Researcher: The target is a SinR family protein from the Patescibacteria group: MNTYLVSYDLRKPGKDYAPLHAFLKKYSAYAKPLESLWFVKSPLTAEGVRNEIMTQIDSNDRLFVVNVTKAGAAWTGVDNANSNWIKANM

The starting binder is this nanobody: EVQLVESGGGLVQPGGSLRLSCAASGSISSNYAMAWYRQAPGKGRELVAGISNRGFTDYADSVKGRFTISRDNAKNTLYLQMNSLRPEDTAVYYCAFLIGGGNGEPPKEYWGQGTLVTVSS

Structure prediction before any mutation:
């Protein structure tokens, strides 16, 4: 199954985005190395993943989904659990 | 430990139909994603259809409108209904389950051994 980078800008001040975070944590496989950047594994296309996540955001929010399966990556300042996940799923 | 067993493959004429099944056994949470892959002779393994842990479905362009993925969560069984079969659908079909992997833990991918589908007159 593919690994997707999920990045967002949440544009409504004061809105509670805990439901979006709870939704993303219910992916069977995920990592969250940054505050607005996640990795998820999914059998869907990038469009399919975007459509699934769109159910949890407002029309003013911005969302990018990128297939990064077998892509190279580099990072700094990320905790060990997320770092290990990224190493195992690239 | 999860074990996957595919069934339902066989020989079929062009335009015909088959229904593949993939039964999962073992200890499974309800939080899993599933997919069908296929591998034709001399080719790499390709995604045919997927279903997310939330029930969203997606398909390869080559099978859209002809194939339907579905699941029975009570039986932990994945299905692929294949209609209007063509010779180019000839392949070994594999099911895959993606289980676990939350909170930064690596997920576990489980694969079946495959079932052969041959489409020939």
């Amino acid at each position: 199954m593919n690994t997707y980078l999920v990045s967002y800008d949440l544009r409504k001040p004061g809105k509670d985005y805990a439901p979006l975070h709870a939704f993303l944590k219910k992916y069977s496989a995920y990592a969250k190395p940054l505050e607005s950047l996640w990795f998820v594994k999914s059998p869907l296309t990038a469009e399919g993943v975007r459509n699934e996540i769109m159910t949890q955001i407002d029309s003013n929010d911005r969302l990018f989904v990128v297939n990064v399966t077998k892509a190279g990556a580099a990072w700094t300042g990320v905790d060990n659990a997320n770092s290990n996940w990224i190493k195992a799923n690239m | 430990e999860v074990q996957l067993v595919e069934s339902g493959g066989g020989l079929v004429q062009p335009g015909g139909s088959l229904r593949l099944s993939c039964a999962a056994s073992g200890s499974i949470s309800s939080n899993y994603a599933m997919a069908w892959y296929r591998q034709a002779p001399g080719k790499g393994r390709e995604l045919v259809a997927g279903i997310s842990n939330r029930g969203f479905t997606d398909y390869a362009d080559s099978v859209k409108g002809r194939f339907t993925i579905s699941r029975d969560n009570a039986k932990n069984t994945l299905y692929l209904q294949m209609n209007s079969l063509r010779p180019e659908d000839t392949a070994v079909y594999y099911c895959a389950f993606l289980i676990g992997g939350g909170n930064g833990e690596p997920p576990k991918e489980y694969w079946g051994q495959g079932t052969l589908v041959t489409v020939s007159s």

How does it sit?

Modeller: Every structure and outcome here is a prediction, with no measured affinity behind it. Numbering is sequential along each chain. The binder's CDR2 lies across target F23, K26, E52 and the loop bearing L44 and T45. CDR1 meets target M1, K26 and P43, while CDR3 reaches target M1, S28 through Y30, K41, W85 and N89.

Researcher: The first round is G to S at position 101, in CDR3. The glycine's backbone hydrogen-bonds to target S28, Y30 and W85. What happens?

Modeller: Computed binding is essentially unchanged, so glycine stays. Serine only grazes target Y27, S28 and Y30, suggesting that those bonds are dispensable.

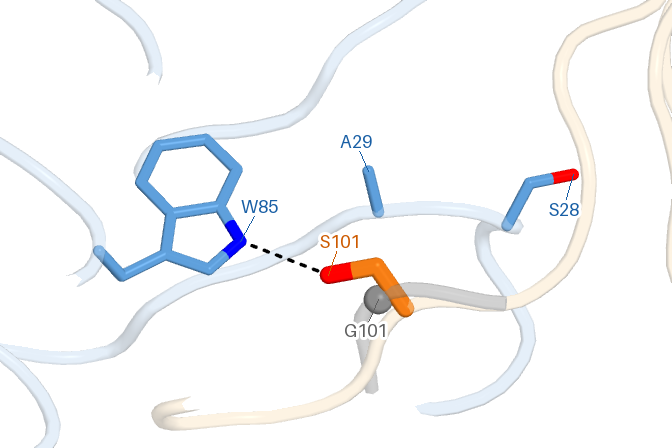
G to S at position 101 near target S28, A29 and W85, with the old side chain gray, the new one orange and target residues blue. Each close-up shows one of several predicted models, with close polar atoms joined by dashes; only those that persist from model to model count as bonds in the text.

Researcher: What about L to A at position 98, where the CDR3 leucine rests against target M1 and K41?

Modeller: Computed binding holds about level, and leucine is kept. Alanine gives up that packing, but its backbone bonds to target S28. Gains and losses elsewhere may also offset each other.

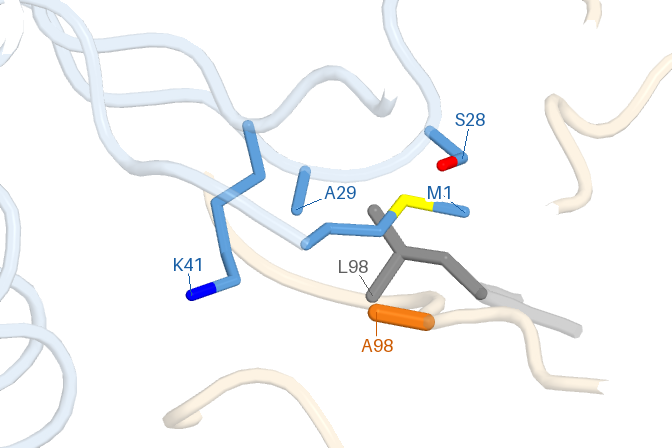
L to A at position 98, with target M1, S28 and K41.

Researcher: In CDR2, D58 touches target L44 and T45, hydrogen-bonding to the threonine's backbone and side chain. What does D to Y at position 58 do?

Modeller: It is predicted to destabilize the complex and is dropped. No reliable pose emerges, but tyrosine probably cannot reproduce aspartate's short-range bonds.

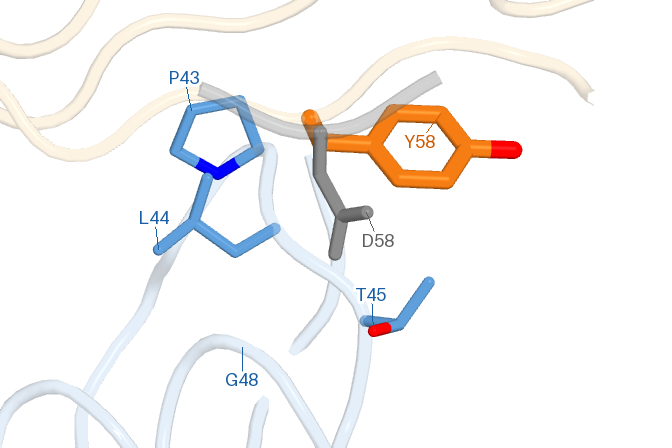
D to Y at position 58, with target L44 and T45.

Researcher: And A to F at position 33? This CDR1 alanine sits against target M1 and P43.

Modeller: Computed binding goes down, so alanine stays. The binder's placement becomes uncertain, perhaps because the ring lacks room.

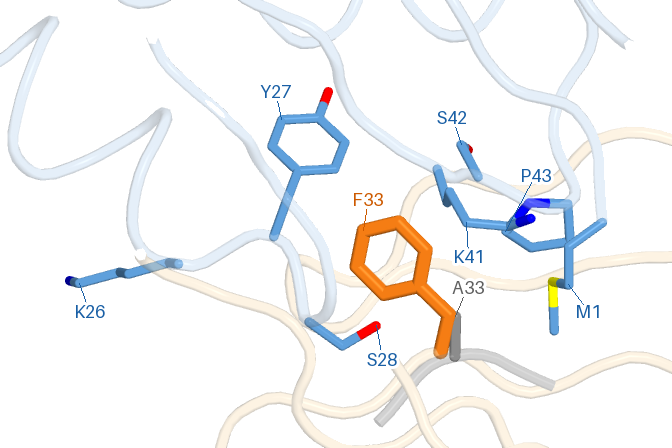
A to F at position 33, with target M1 and P43.

Researcher: Next is R to N at position 54, in CDR2. Arginine lies against target F23 and K26 and bonds to the F23 backbone.

Modeller: Computed binding goes up, making this the baseline. Asparagine keeps those contacts. Binder A35 now meets target P43, and binder N53 settles against target K26 and Y27, although its bond to K26 and some binder contacts with target M1 disappear. A shorter, neutral side chain may sit more comfortably beside the target's positive K26.

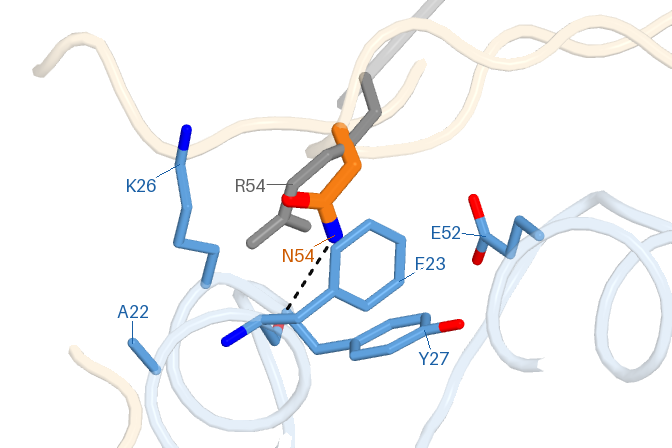
R to N at position 54, with target F23, K26 and Y27.

Researcher: How does D to Y at position 58 fare on this baseline? Aspartate still touches target L44 and bonds to T45.

Modeller: Computed binding goes down again, and aspartate remains. Tyrosine lies against both target residues but makes no hydrogen bond to T45, which suggests that packing cannot replace the polar grip.

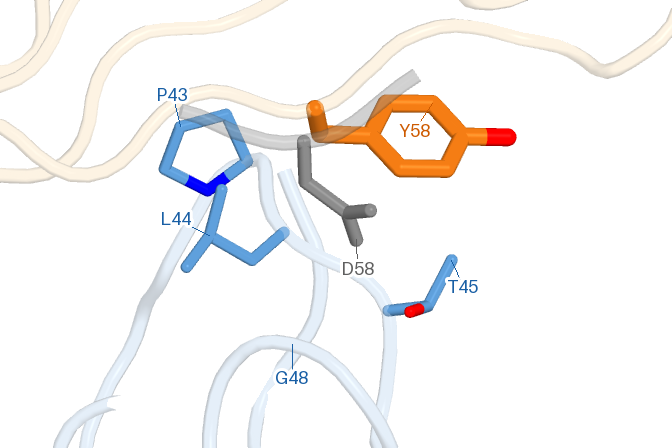
D to Y at position 58, with target L44, T45 and G48.

Researcher: What about N to Y at position 53? This CDR2 asparagine contacts target K26, Y27 and S28, bonding to the serine's backbone and side chain.

Modeller: The mutation is predicted to destabilize the complex and is set aside. Tyrosine covers the same residues plus target A29, but the lost hydrogen bonds probably matter more than the added surface.

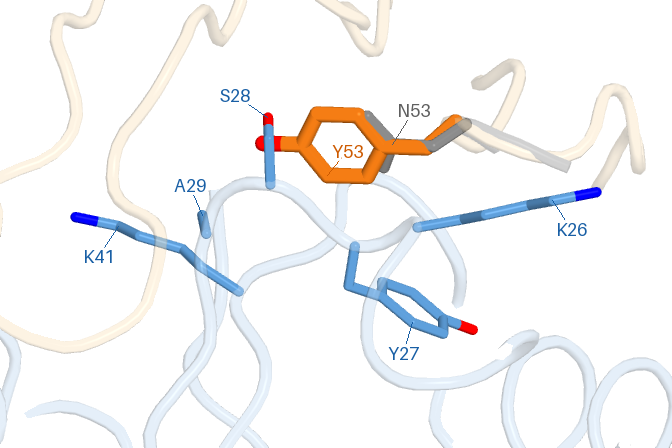
N to Y at position 53, with target K26 through A29.

Researcher: In CDR1, N31 now leans on target S28. What follows from N to I at position 31?

Modeller: Computed binding goes down, so asparagine stays. Isoleucine finds no lasting contact, and binder N53 and N54 lose bonds to target S28 and F23, respectively. A greasy, branched residue here may disturb the neighbouring CDR2.

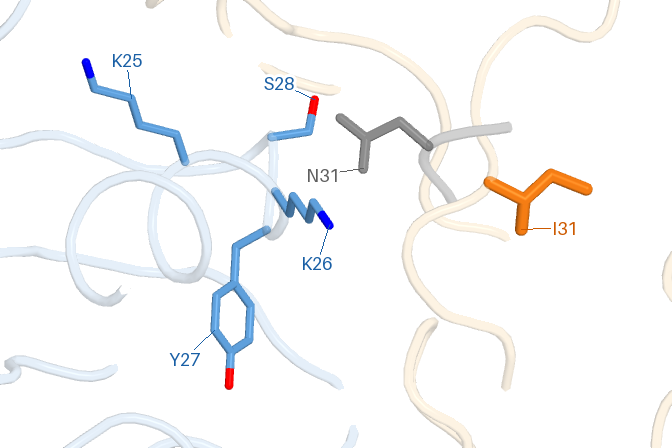
N to I at position 31, with target K26 and S28.

Researcher: Take N to T at position 54. Asparagine bonds to the target's F23 backbone and touches F23 and K26.

Modeller: Threonine is predicted to destabilize the complex and is not adopted. It keeps the packing but bonds to target E52 instead of F23, while binder F56 loses touch with F23. Its shorter reach may put the polar group in a less useful place.

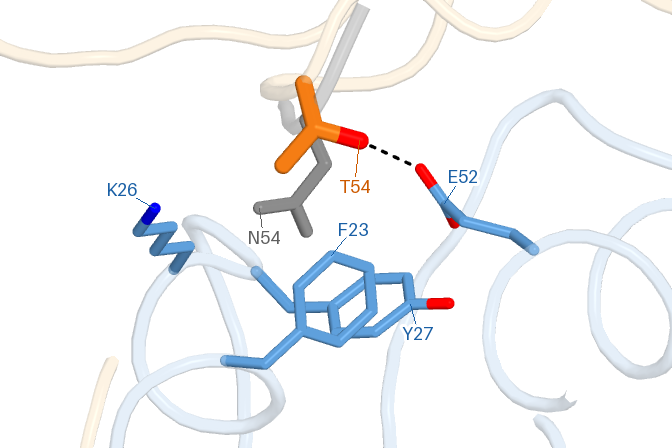
N to T at position 54, with target F23, K26 and E52.

Researcher: And N to G at position 53, where asparagine lies along target K26 to S28 and bonds to S28?

Modeller: Computed binding goes down, leaving the baseline as it is. Glycine merely brushes target K26. Both a larger and a smaller replacement lose the S28 bonds, so these seem to be what asparagine contributes.

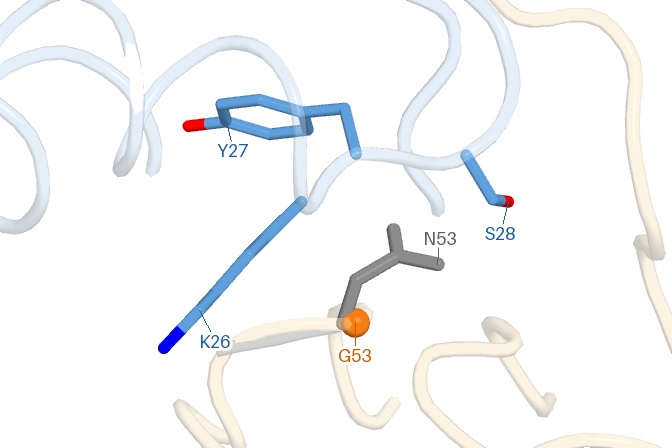
N to G at position 53, with target K26, Y27 and S28.

Researcher: This round is F to K at position 56. The CDR2 ring rests on target F23, E52 and T55.

Modeller: That is predicted to destabilize the complex, so phenylalanine stays. Lysine retains only target E52, with no salt bridge despite the opposite charges, and binder N54 loses its bond to target F23. This helical surface appears to prefer a broad nonpolar ring.

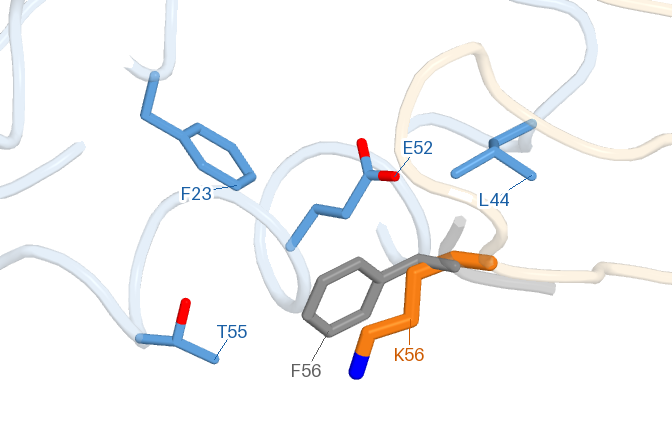
F to K at position 56, with target F23, E52 and T55.

Researcher: What about A to R at position 35, the CDR1 alanine against target P43?

Modeller: Computed binding goes down sharply, and alanine is retained. There is no dependable pose to inspect, but a long, charged side chain probably cannot fit so close to the proline.

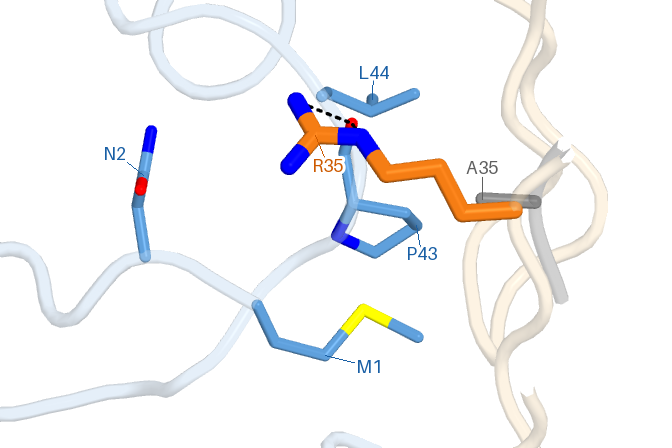
A to R at position 35, with target M1, P43 and L44.

Researcher: Then comes L to F at position 98, with leucine touching target M1 and K41.

Modeller: This is predicted to stabilize the complex greatly and becomes the baseline. Phenylalanine spans target M1 and P43, and its backbone bonds to target S28. Binder N53 regains its bond to target K26, and binder D58 reaches target G48. The ring may fill space that leucine leaves open, enough to outweigh losing the salt bridge from binder E109 to target K41 and bringing binder D61 near the similarly charged target E47.

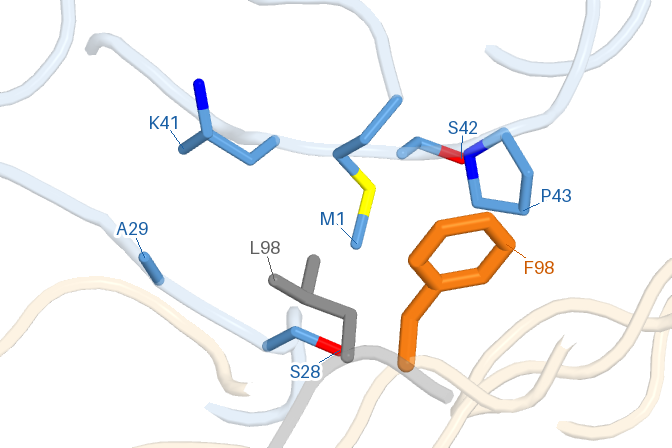
L to F at position 98, with target M1, S28, K41 and P43.

Researcher: In CDR2, G50 only skims target L44. What does G to S at position 50 do?

Modeller: Computed binding goes down steeply, so glycine stays. Serine touches target P43, but binder A35, L47 and D58 lose their packing against target P43, L44 and G48, respectively. Even a small side chain may wedge this target loop away.

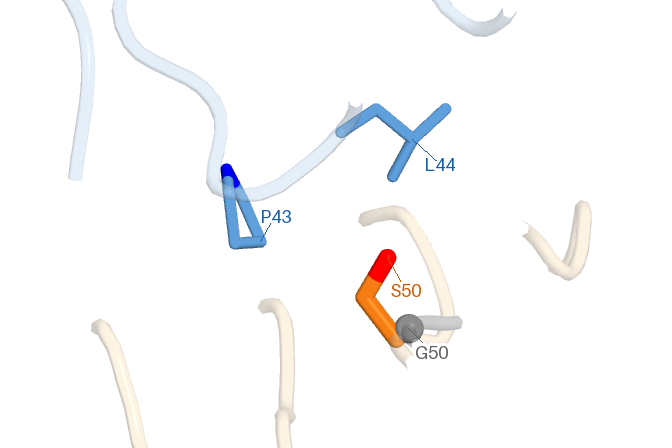
G to S at position 50, with target P43 and L44.

Researcher: And A to L at position 35, where alanine still meets target P43?

Modeller: Leucine is predicted to destabilize the complex severely and is discarded. As with arginine, the binder cannot be placed reliably. Since charged and nonpolar replacements fare alike, size is the likely problem.

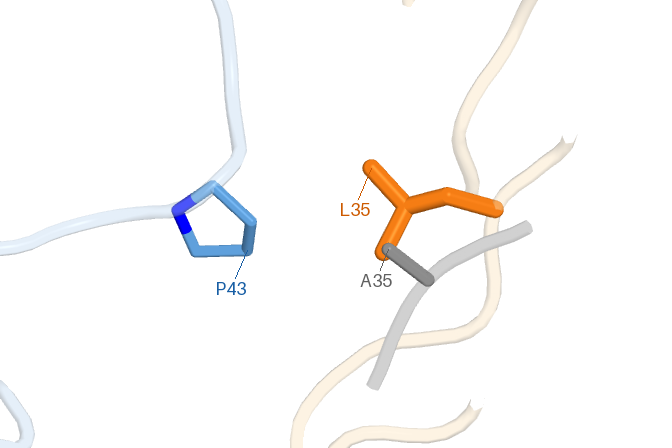
A to L at position 35, with target P43.

Researcher: N to R at position 54 restores the starting residue. Asparagine currently contacts target F23 and K26 and bonds to the F23 backbone. What is the result?

Modeller: Computed binding goes down a long way, and asparagine stays. No trustworthy pose is available. The direction agrees with the earlier comparison, but the contacts do not explain why the gap is now larger.

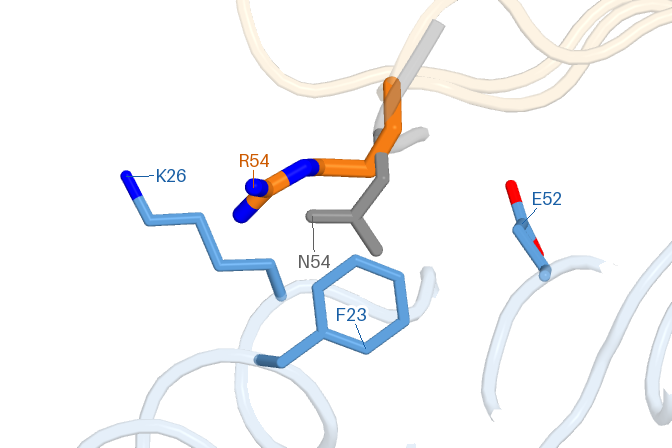
N to R at position 54, with target F23, K26 and E52.

Researcher: What about N to L at position 54, starting from those same contacts?

Modeller: It is predicted to destabilize the complex strongly, so the baseline stands. Leucine touches target F23, K26 and Y27, but its side chain cannot bond to the F23 backbone. Binder F98 also loses its bond to target S28. Similar size without the amide appears insufficient.

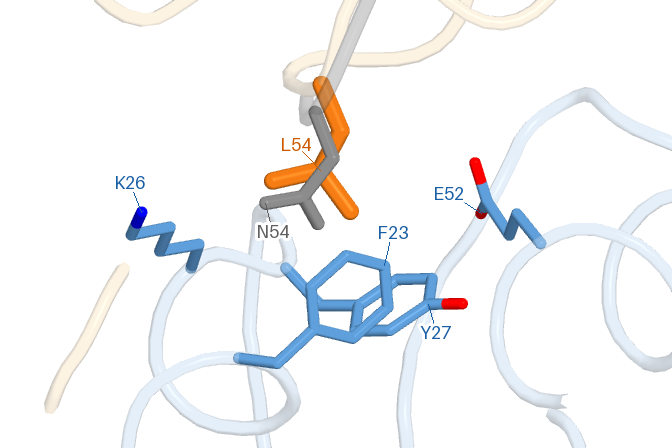
N to L at position 54, with target F23, K26 and Y27.

Researcher: Consider F to I at position 98. The ring lies on target M1 and P43, and the backbone bonds to target S28.

Modeller: With isoleucine, computed binding goes down, so phenylalanine is kept. The M1 contact and S28 bond survive, but the P43 contact does not. Alanine and leucine also miss that proline, suggesting that reaching it is the ring's advantage.

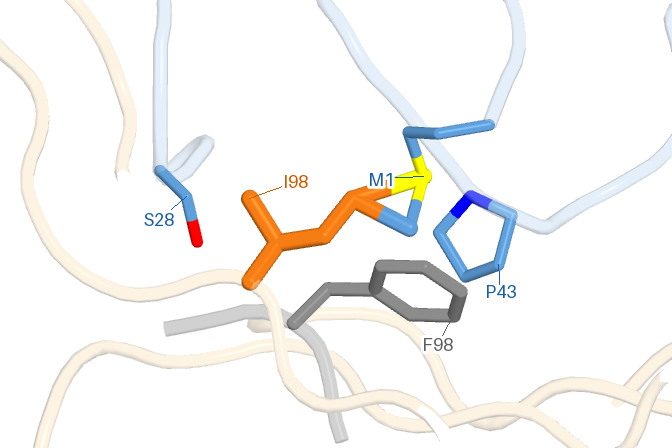
F to I at position 98, with target M1, S28 and P43.

Researcher: How does G to S at position 101 fare now that glycine only grazes target S28?

Modeller: Computed binding goes up, and serine joins the baseline. It too hardly meets S28, but binder P106 gains contact with target A88. Serine's own contacts do not explain the gain; it may favor a useful CDR3 shape by limiting flexibility.

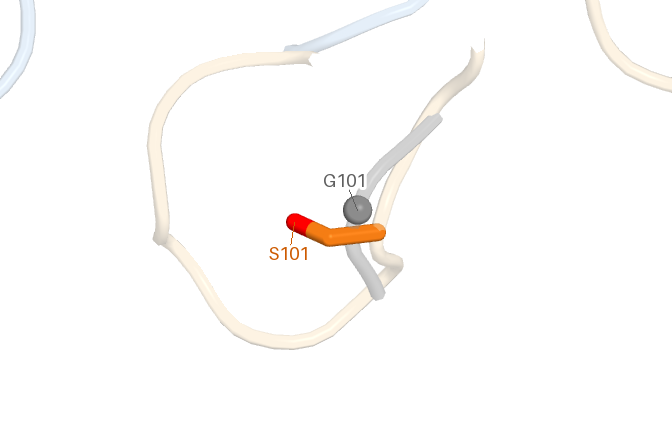
G to S at position 101, with no target residue close enough to be drawn.

Researcher: Which design comes out best overall?

Modeller: It has this sequence: EVQLVESGGGLVQPGGSLRLSCAASGSISSNYAMAWYRQAPGKGRELVAGISNNGFTDYADSVKGRFTISRDNAKNTLYLQMNSLRPEDTAVYYCAFFIGSGNGEPPKEYWGQGTLVTVSS

It carries R to N at position 54, L to F at position 98 and G to S at position 101. Computed binding is far above that of the start, and the interface is predicted with confidence.

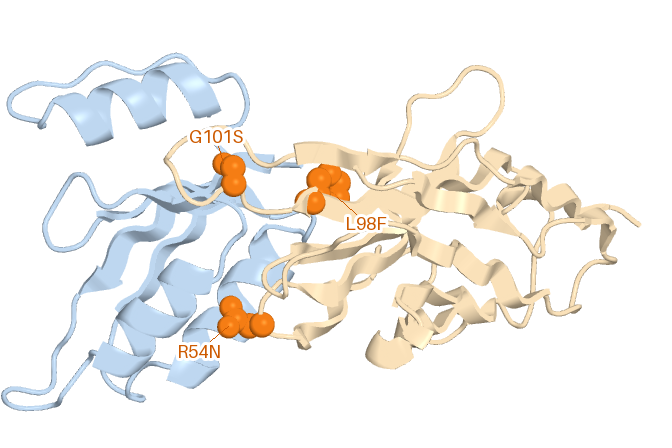
The final complex, with the target pale blue, the binder pale orange and side chains that differ from the start as orange spheres.

Researcher: What does this target want from a binder?

Modeller: The predictions favor compact hydrogen-bonding side chains in CDR2: N53 for target K26 and S28, N54 for the target's F23 backbone, and D58 for target T45. In CDR1, they prefer asparagine to isoleucine at position 31. They favor aromatic rings at binder position 56, over target F23, E52 and T55, and at position 98, across target M1 and P43.

Near the target's P43 and L44, they favor keeping binder A33, A35 and G50 small. Serine at binder position 101 helps computed binding only in the later background, so a neutral mutation can be worth revisiting. The changes they disfavor are crowding that target loop, placing long positive side chains at binder positions 54 or 56, and trading well-placed hydrogen bonds for bulk.